# Side-chain swaps in a nanobody against an SLH domain protein

The target is an SLH domain-containing protein from Paenibacillus.

Target sequence: MTGYPDETFKPGNTVTRAEFSLMLMNALKSTDAGAELIFTDTAWIGDWAKKAVSQAVQAGIIQGYQDGSFRPNAKMTRAEMAAMIANALELSAKDIPATSFSDDKAIPDWAKSSIEALKELGIVKGIGADEFNPSAQTTRAEAVNVLMNMLGLSK

Starting nanobody, numbered sequentially like the target: QVQLQESGGGLVQAGGSLRLSCATSTHTFSYYNMAWFRQAPGKEREFVAVLITRDGRTDYANSVKNRFTISRDNAKNTVYLQMNSLKPEDTAVYYCAATLGRIVSRSPNGYYNWGQGTQVTVSS

Computed backbone of the complex, before any changes:
Amino acid sequence: MTGYPDETFKPGNTVTRAEFSLMLMNALKSTDAGAELIFTDTAWIGDWAKKAVSQAVQAGIIQGYQDGSFRPNAKMTRAEMAAMIANALELSAKDIPATSFSDDKAIPDWAKSSIEALKELGIVKGIGADEFNPSAQTTRAEAVNVLMNMLGLSK
Amino acid sequence: QVQLQESGGGLVQAGGSLRLSCATSTHTFSYYNMAWFRQAPGKEREFVAVLITRDGRTDYANSVKNRFTISRDNAKNTVYLQMNSLKPEDTAVYYCAATLGRIVSRSPNGYYNWGQGTQVTVSS
Repeated sequence: MTGYPDETFKPGNTVTRAEFSLMLMNALKSTDAGAELIFTDTAWIGDWAKKAVSQAVQAGIIQGYQDGSFRPNAKMTRAEMAAMIANALELSAKDIPATSFSDDKAIPDWAKSSIEALKELGIVKGIGADEFNPSAQTTRAEAVNVLMNMLGLSK
Repeated sequence: QVQLQESGGGLVQAGGSLRLSCATSTHTFSYYNMAWFRQAPGKEREFVAVLITRDGRTDYANSVKNRFTISRDNAKNTVYLQMNSLKPEDTAVYYCAATLGRIVSRSPNGYYNWGQGTQVTVSS
């Protein structure tokens, strides 16, 4: 749990893209050298996260936005978290027209296969009323729980 | 996670063949890299073969290369180990193992899900 000044861990706080990248790459125990970062906003990626982001880029887990940015301080949505985890696990999920969540129509098409595969694997779960809630911002506690599920450590 | 059940072991004469099966009831089978390991009495568990789900690539221990073939049938949620030209030194308990994604290793420590094992005995 590395962080900024005022380094208290706050499980209810939302996770940024840079923070989740660090959490994910630490969970994977990556030893990759990492790709040179060429995002338009590379200078805004804190030194504490640059290695993890570079490793995630090298592994194809993160590609950046169409405008060339990474957006290190943007808040992670649950759909984005699912897609990054599915990429990290190299899941070869088929395109699917619908997930099994009750709010499937709110789930963007680009995330459906990732979300359903992770549900089937027990890595992600619904929030209640069998909903996924794809646009909700991910809390630190949720991110830790999902990563522990990914590693098979929560049971 | 995934529960794995091996079958097809038994007693066979040297030079013979056996096909081991490893099955699961869960439809998540196709997400996993599947491997076979074996453990002879008094020895550590050793790598035999792996099949990578992403691209279908296989890898084999040198001691079994060209004699053993790993394959899978996703419709039946089953991975197979075809063992030909068996030798007494192939005698061991054979274990099926599964792992996700980037955790693909010749080491047992890279695998989170294991079967109970099936005995293969090759007589001379």

All structures and binding effects described here are computed, not measured.

## The CDR2 and CDR3 loops

The predicted outcome of G101N/R102K in the binder is no real change in binding. In CDR3, N101 keeps a hydrogen bond to the backbone of target L89. K102 preserves the salt bridge to target E90 but lacks arginine's hydrogen bonds to the A59 and A88 backbones. The nanobody shifts, gaining CDR3 contacts with target K29, M150 and L151 while losing some through CDR1. These changes may offset each other, and the starting design remains the baseline.

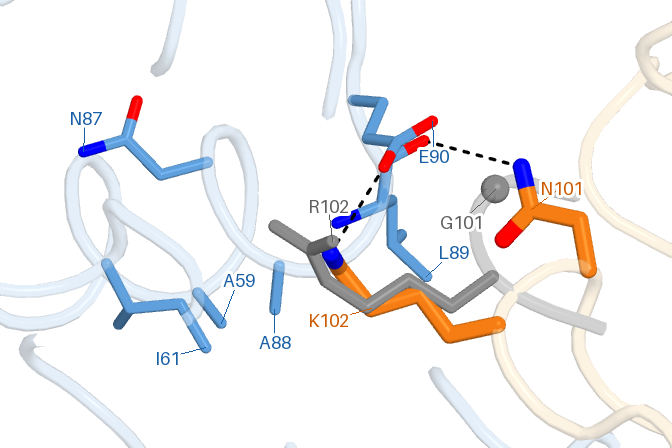
G101N/R102K near target A59, A88, L89 and E90, with old side chains in gray, new ones in orange and target residues in blue. In every panel, a dashed line is a polar contact in that particular model; only those that persist from model to model count as bonds in the text.

If I52Y/S107D is introduced, binding is predicted to improve, and this mutant becomes the baseline. Neither position 52 in CDR2 nor position 107 in CDR3 holds a lasting contact with the target, before or after, so the contacts do not explain the gain.

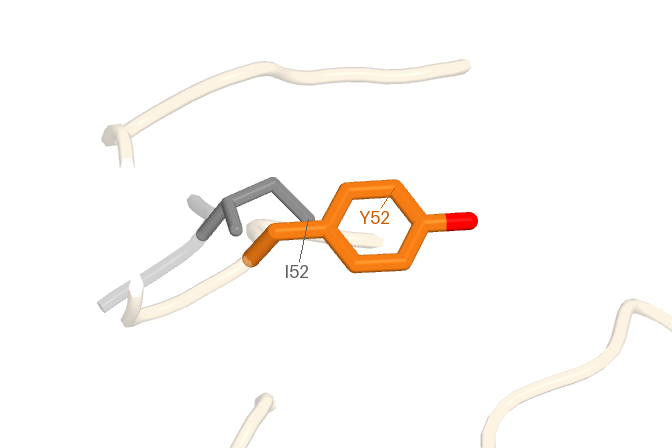
I52Y, with no target residue near enough to draw.

For N109S, the computed binding verdict is steady. Neither side chain at this CDR3 position engages the target consistently. Binder I103 picks up a contact with target L28, to no evident benefit, and the swap is set aside.

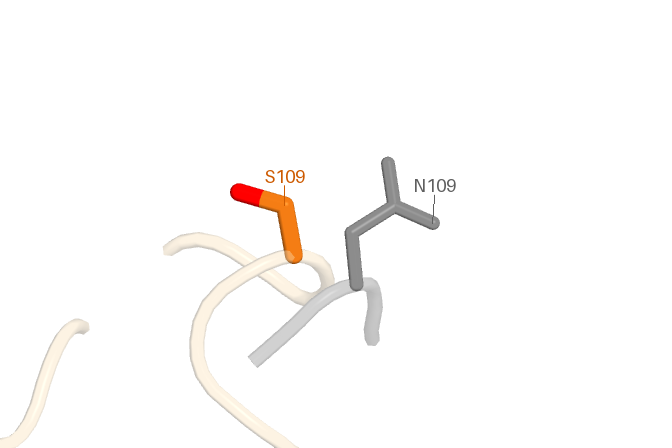
N109S, with no target residue within drawing range.

## CDR1 and the surface around target E90

Binding-wise, the Y31R mutant is predicted to be severely impaired. In the baseline, Y31 of CDR1 lies against target L91, A117 and L121 and hydrogen-bonds to E120. The mutant has no reliable bound structure and is dropped. A charged side chain probably suits this largely hydrophobic patch poorly, even with a glutamate nearby.

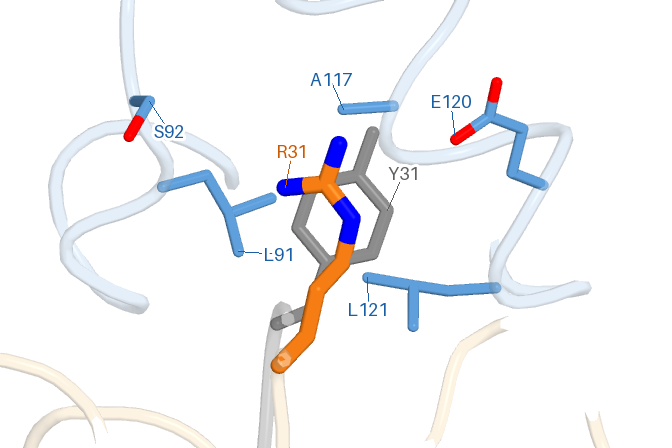
Y31R beside target L91, A117, E120 and L121.

The modelled outcome of R54K/Y112Q is a gain in binding, and both swaps enter the baseline. In CDR2, K54 retains arginine's packing and salt bridge with target E90. In CDR3, Q112 gives up the tyrosine's contact with target L151. No new contact accounts for the gain, and neither swap can be credited alone.

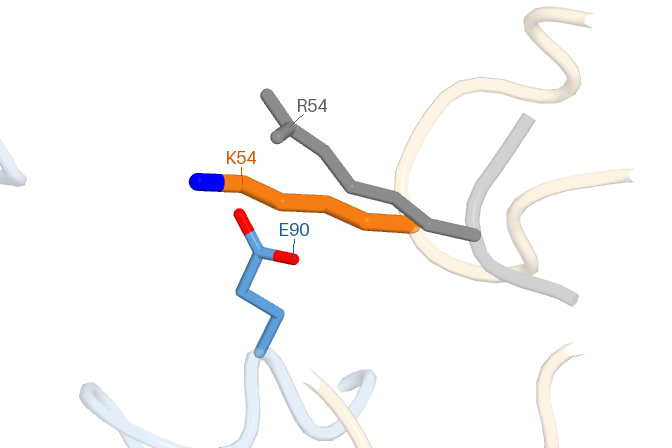
R54K beside target E90.

If K54M/G101A is introduced, the expected verdict is a large impairment, so the baseline stands. No dependable binding geometry emerges. Methionine cannot replace K54's salt bridge to target E90, while alanine could disturb the backbone hydrogen bond between G101 and target L89. Since position 101 accepts the larger asparagine in an earlier mutant, the lost charge is a likelier cause than crowding, though the two swaps are not separated.

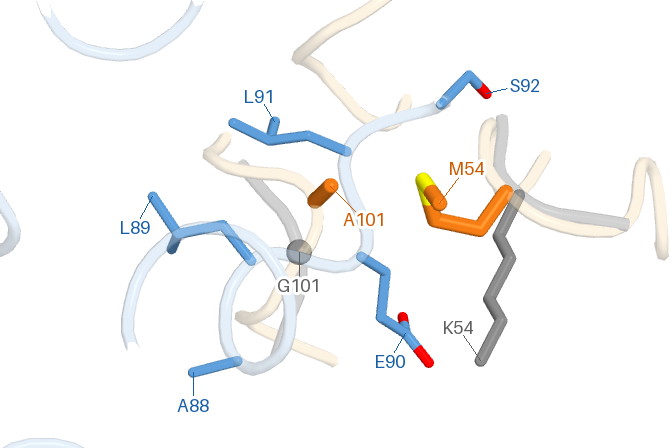
K54M/G101A laid onto the earlier design's pose, near target A88, L89 and E90.

For H27K/Y31L, the predicted binding verdict is much worse, and the pair is rejected. H27 only grazes target E120, and K27 finds no stable partner. L31 still meets target L121 but loses the tyrosine's contacts with L91, A117 and E120. The binder shifts, with its L100 moving from target L121 to M150 and L151, while its T28 leaves E120 and its Y32 leaves L121. The loosening of CDR1 plausibly explains the loss.

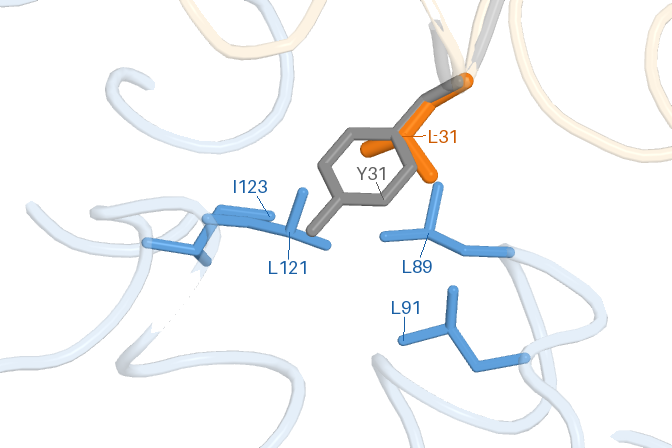
Y31L near target L89, L91, L121 and I123, with the old binder laid onto the new pose.

Binding-wise, H27R/T28A/Y32I is computed to be heavily impaired, and it is not kept. In the baseline, H27 brushes target E120, T28 rests on E120 and L121, and Y32 also touches L121. The mutant cannot be placed with confidence. Shrinking positions 28 and 32 may leave target L121 poorly covered, but any of these swaps could contribute.

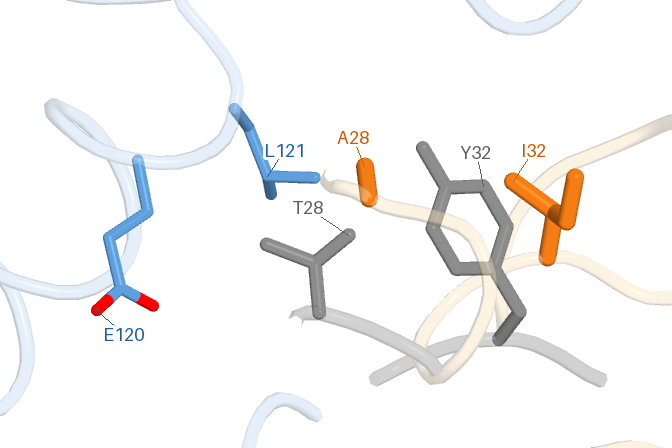
T28A/Y32I beside target E120 and L121.

The predicted outcome of H27N/Y32L/K54L is a large loss of binding, leaving the baseline as it is. Again there is no trustworthy complex to inspect. The swaps alter the light contact with target E120, remove the ring that meets L121 and take away the charge that pairs with E90. Both mutants with an uncharged residue 54 fare badly, which suggests that the salt bridge matters, although each carries other swaps.

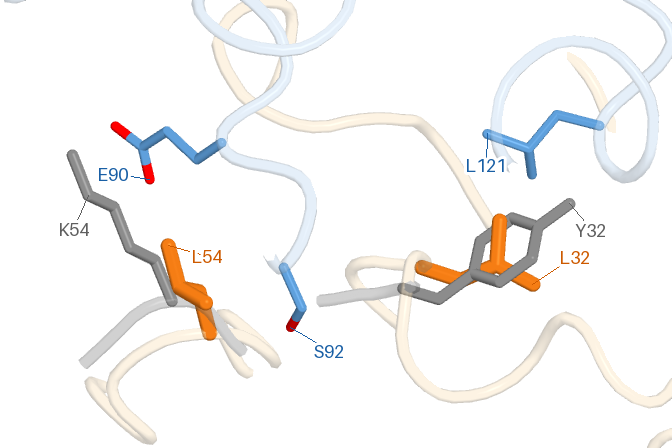
Y32L/K54L near target E90, S92 and L121.

## CDR3 and neighbouring CDR1 positions

If G101I/N109S/Q112Y is introduced, the predicted verdict is a large improvement, and this mutant becomes the baseline. I101 trades glycine's backbone hydrogen bond for hydrophobic packing against target L89. S109 makes a backbone hydrogen bond with target K29. The restored Y112 lies against target K29 and L151 and hydrogen-bonds to the backbone of A27, a role suited to a ring tipped with a hydroxyl.

The nanobody also repositions. Its framework residues Q1 and V2 form backbone hydrogen bonds with target S154 and G152, while T28 lets go of target E120 and Y31 leaves A117 and E120. N109S alone is neutral earlier, and Y112 is present in the starting design, so their new contacts probably depend on the new pose. No single swap can claim the gain.

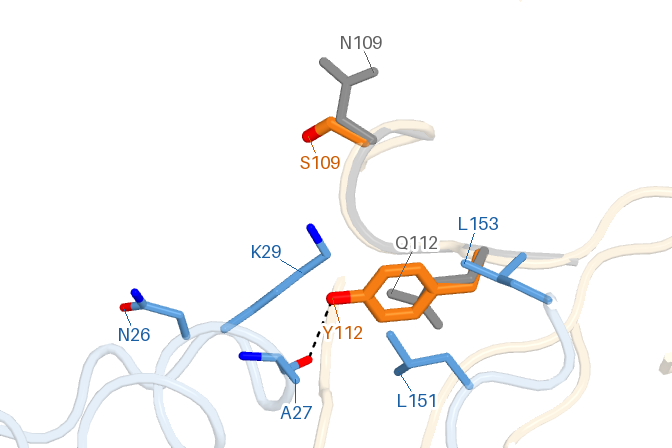
N109S/Q112Y near target A27, K29 and L151, with the old binder laid onto the new pose.

For Y31W/G110W, the computed binding verdict is sharply worse, and neither swap is kept. Y31 now sits among target L89, L121 and I123, while G110 just skims K29. With both tryptophans, no convincing pose is found. The larger ring may overfill the site at 31, or CDR3 may need glycine's small size and flexibility at 110.

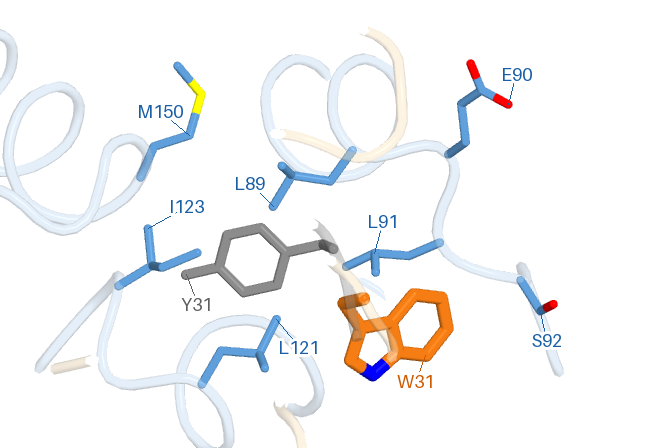
Y31W near target L89, L91, L121 and I123.

Binding-wise, R102V/S109I/Y112F is predicted to be greatly impaired, and it is discarded. The baseline's R102 reaches along target L28, I61 and A88, hydrogen-bonds to the backbones of A59, N87 and A88, and pairs with E90. Valine can supply none of those polar interactions. Phenylalanine also lacks Y112's hydroxyl, and isoleucine adds bulk near target K29. Without a reliable model of this complex, these remain possible causes.

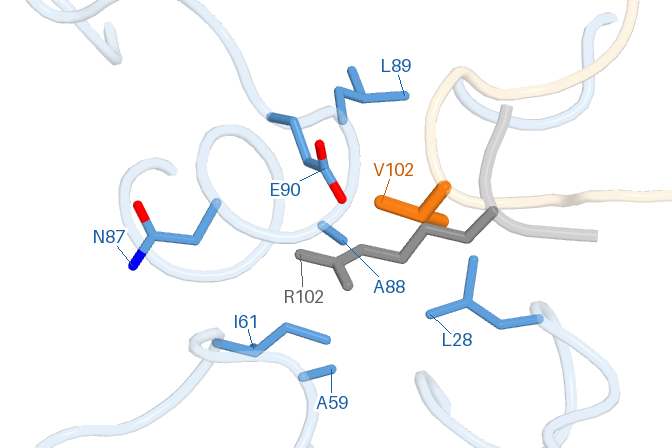
R102V among target L28, A59, I61, N87, A88 and E90.

The expected outcome of S30R/R102K/Y112R is a steep loss of binding, so the baseline holds. This mutant also lacks a credible pose. S30 has no regular target contact to lose, but lysine at 102 cannot reproduce arginine's spread of hydrogen bonds, and R112 would put a positive charge beside target K29. R102K is tolerated alongside G101N earlier, so either the present pose demands more of position 102 or the other swaps do the damage.

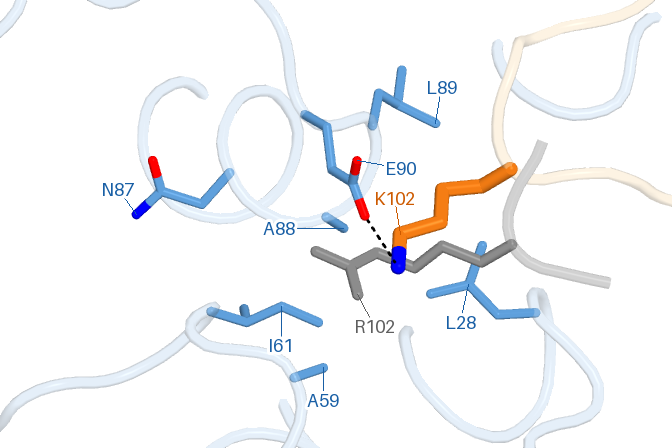
R102K among target L28, A59, I61, N87, A88 and E90.

## The target's leucine patch and its edges

If Y31I is introduced, the modelled verdict is improved binding, and the swap joins the baseline. I31 keeps contact with target L89 and L121 and gives up I123. Here the gain belongs to a single swap, although no added contact explains it. A compact, branched side chain may fit between the leucines more comfortably. The earlier loss with the similar Y31L involves a different pose and a companion swap, so the two are not directly comparable.

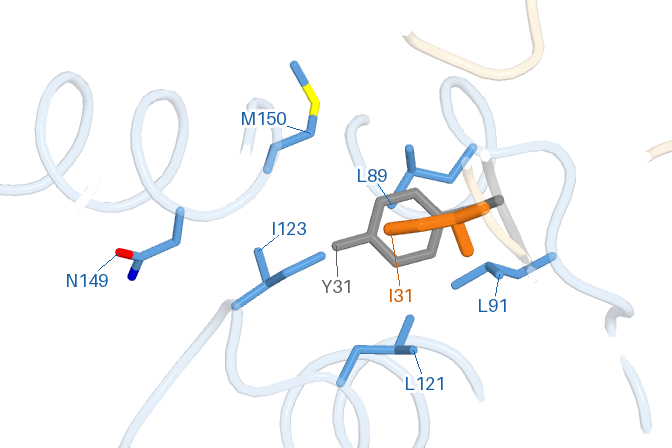
Y31I near target L89, L121 and I123.

For N113I, the predicted binding verdict is steady. This CDR3 position exchanges a hydrogen bond to the backbone of target L151 for packing against G152, while binder I31 loses touch with target L121. The trade appears roughly even, and the baseline keeps N113.

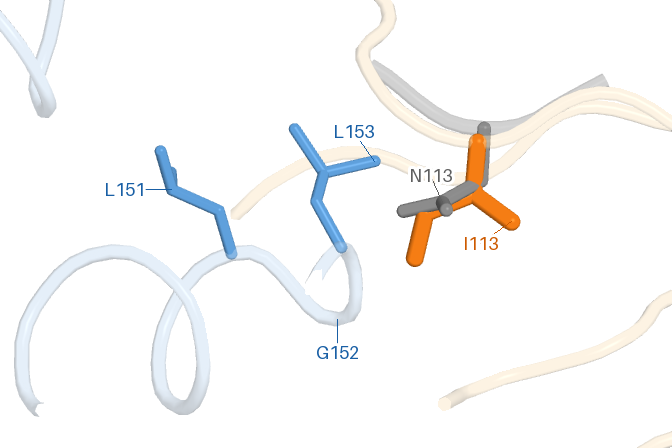
N113I beside target L151, G152 and L153.

Binding-wise, Y32V/L100V/S109R is computed to be strongly impaired, and it is not adopted. V32 loses the tyrosine's packing against target L151 and its hydrogen bonds to the M150 and G152 backbones. The shorter V100 still reaches target L28 and L151 but not M150. R109 only grazes target K29, a like charge, where serine makes a hydrogen bond. Binder V2 also loses its bond to target G152. A new contact between binder Y112 and target L153 seems too little to compensate.

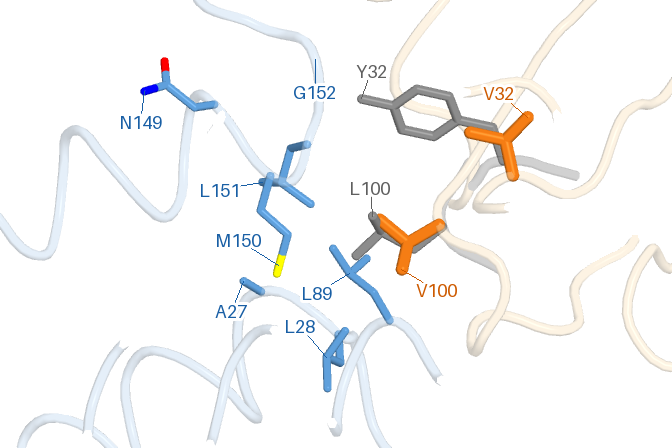
Y32V/L100V near target L28, M150, L151 and G152.

The predicted outcome of K54R/I103Q is a large loss of binding, and the baseline is retained. R54 maintains the salt bridge with target E90, but Q103 scarcely reaches L28 and K29, against which isoleucine packs. Binder R102 also loses contact with target L28, and Q1 with S154. The contacts point to lost hydrophobic packing at 103, though K54R reverses part of an earlier gain and may share the blame.

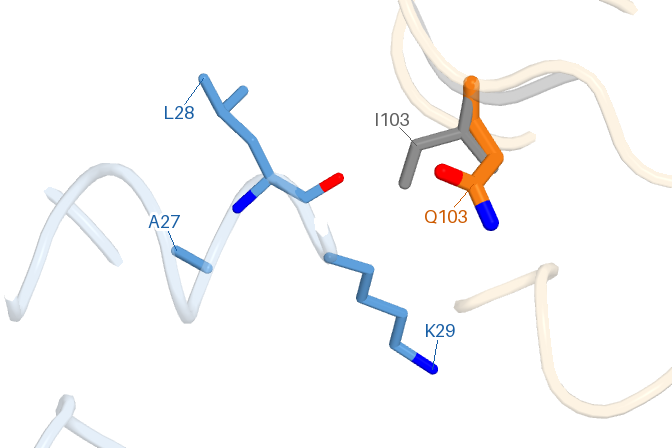
I103Q beside target A27, L28 and K29.

## The whole interface

The best design carries Y31I/I52Y/R54K/G101I/S107D/N109S and is predicted to bind far better than the starting nanobody, with a confidently modelled interface.

Final sequence: QVQLQESGGGLVQAGGSLRLSCATSTHTFSIYNMAWFRQAPGKEREFVAVLYTKDGRTDYANSVKNRFTISRDNAKNTVYLQMNSLKPEDTAVYYCAATLIRIVSRDPSGYYNWGQGTQVTVSS

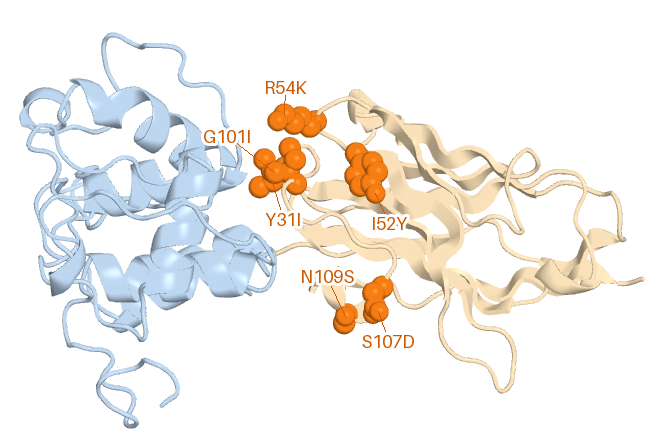
The final complex, with the target in pale blue, the binder in pale orange and side chains that differ from the start as orange spheres.

The predictions favor a binder that covers the target's leucines with aliphatic side chains: I31 on target L89 and L121, I101 on L89, L100 on L28, M150 and L151, and I103 on L28 and K29. Around these, they favor binder residues that hydrogen-bond to the target's backbone, especially Y32, R102 and Y112. Positive charges from K54 and R102 suit target E90, and a small S109 suits the space by K29. Y52 and D107 are favored as a pair, without a direct contact to explain why.

The predictions disfavor arginine at 31, at least in the original pose. With less certainty, because the swaps come in groups, they also argue against removing the charge at 54 or 102, replacing the ring at 32, shortening L100, making 103 polar, or placing bulky or positive side chains at 109 and 110 near target K29.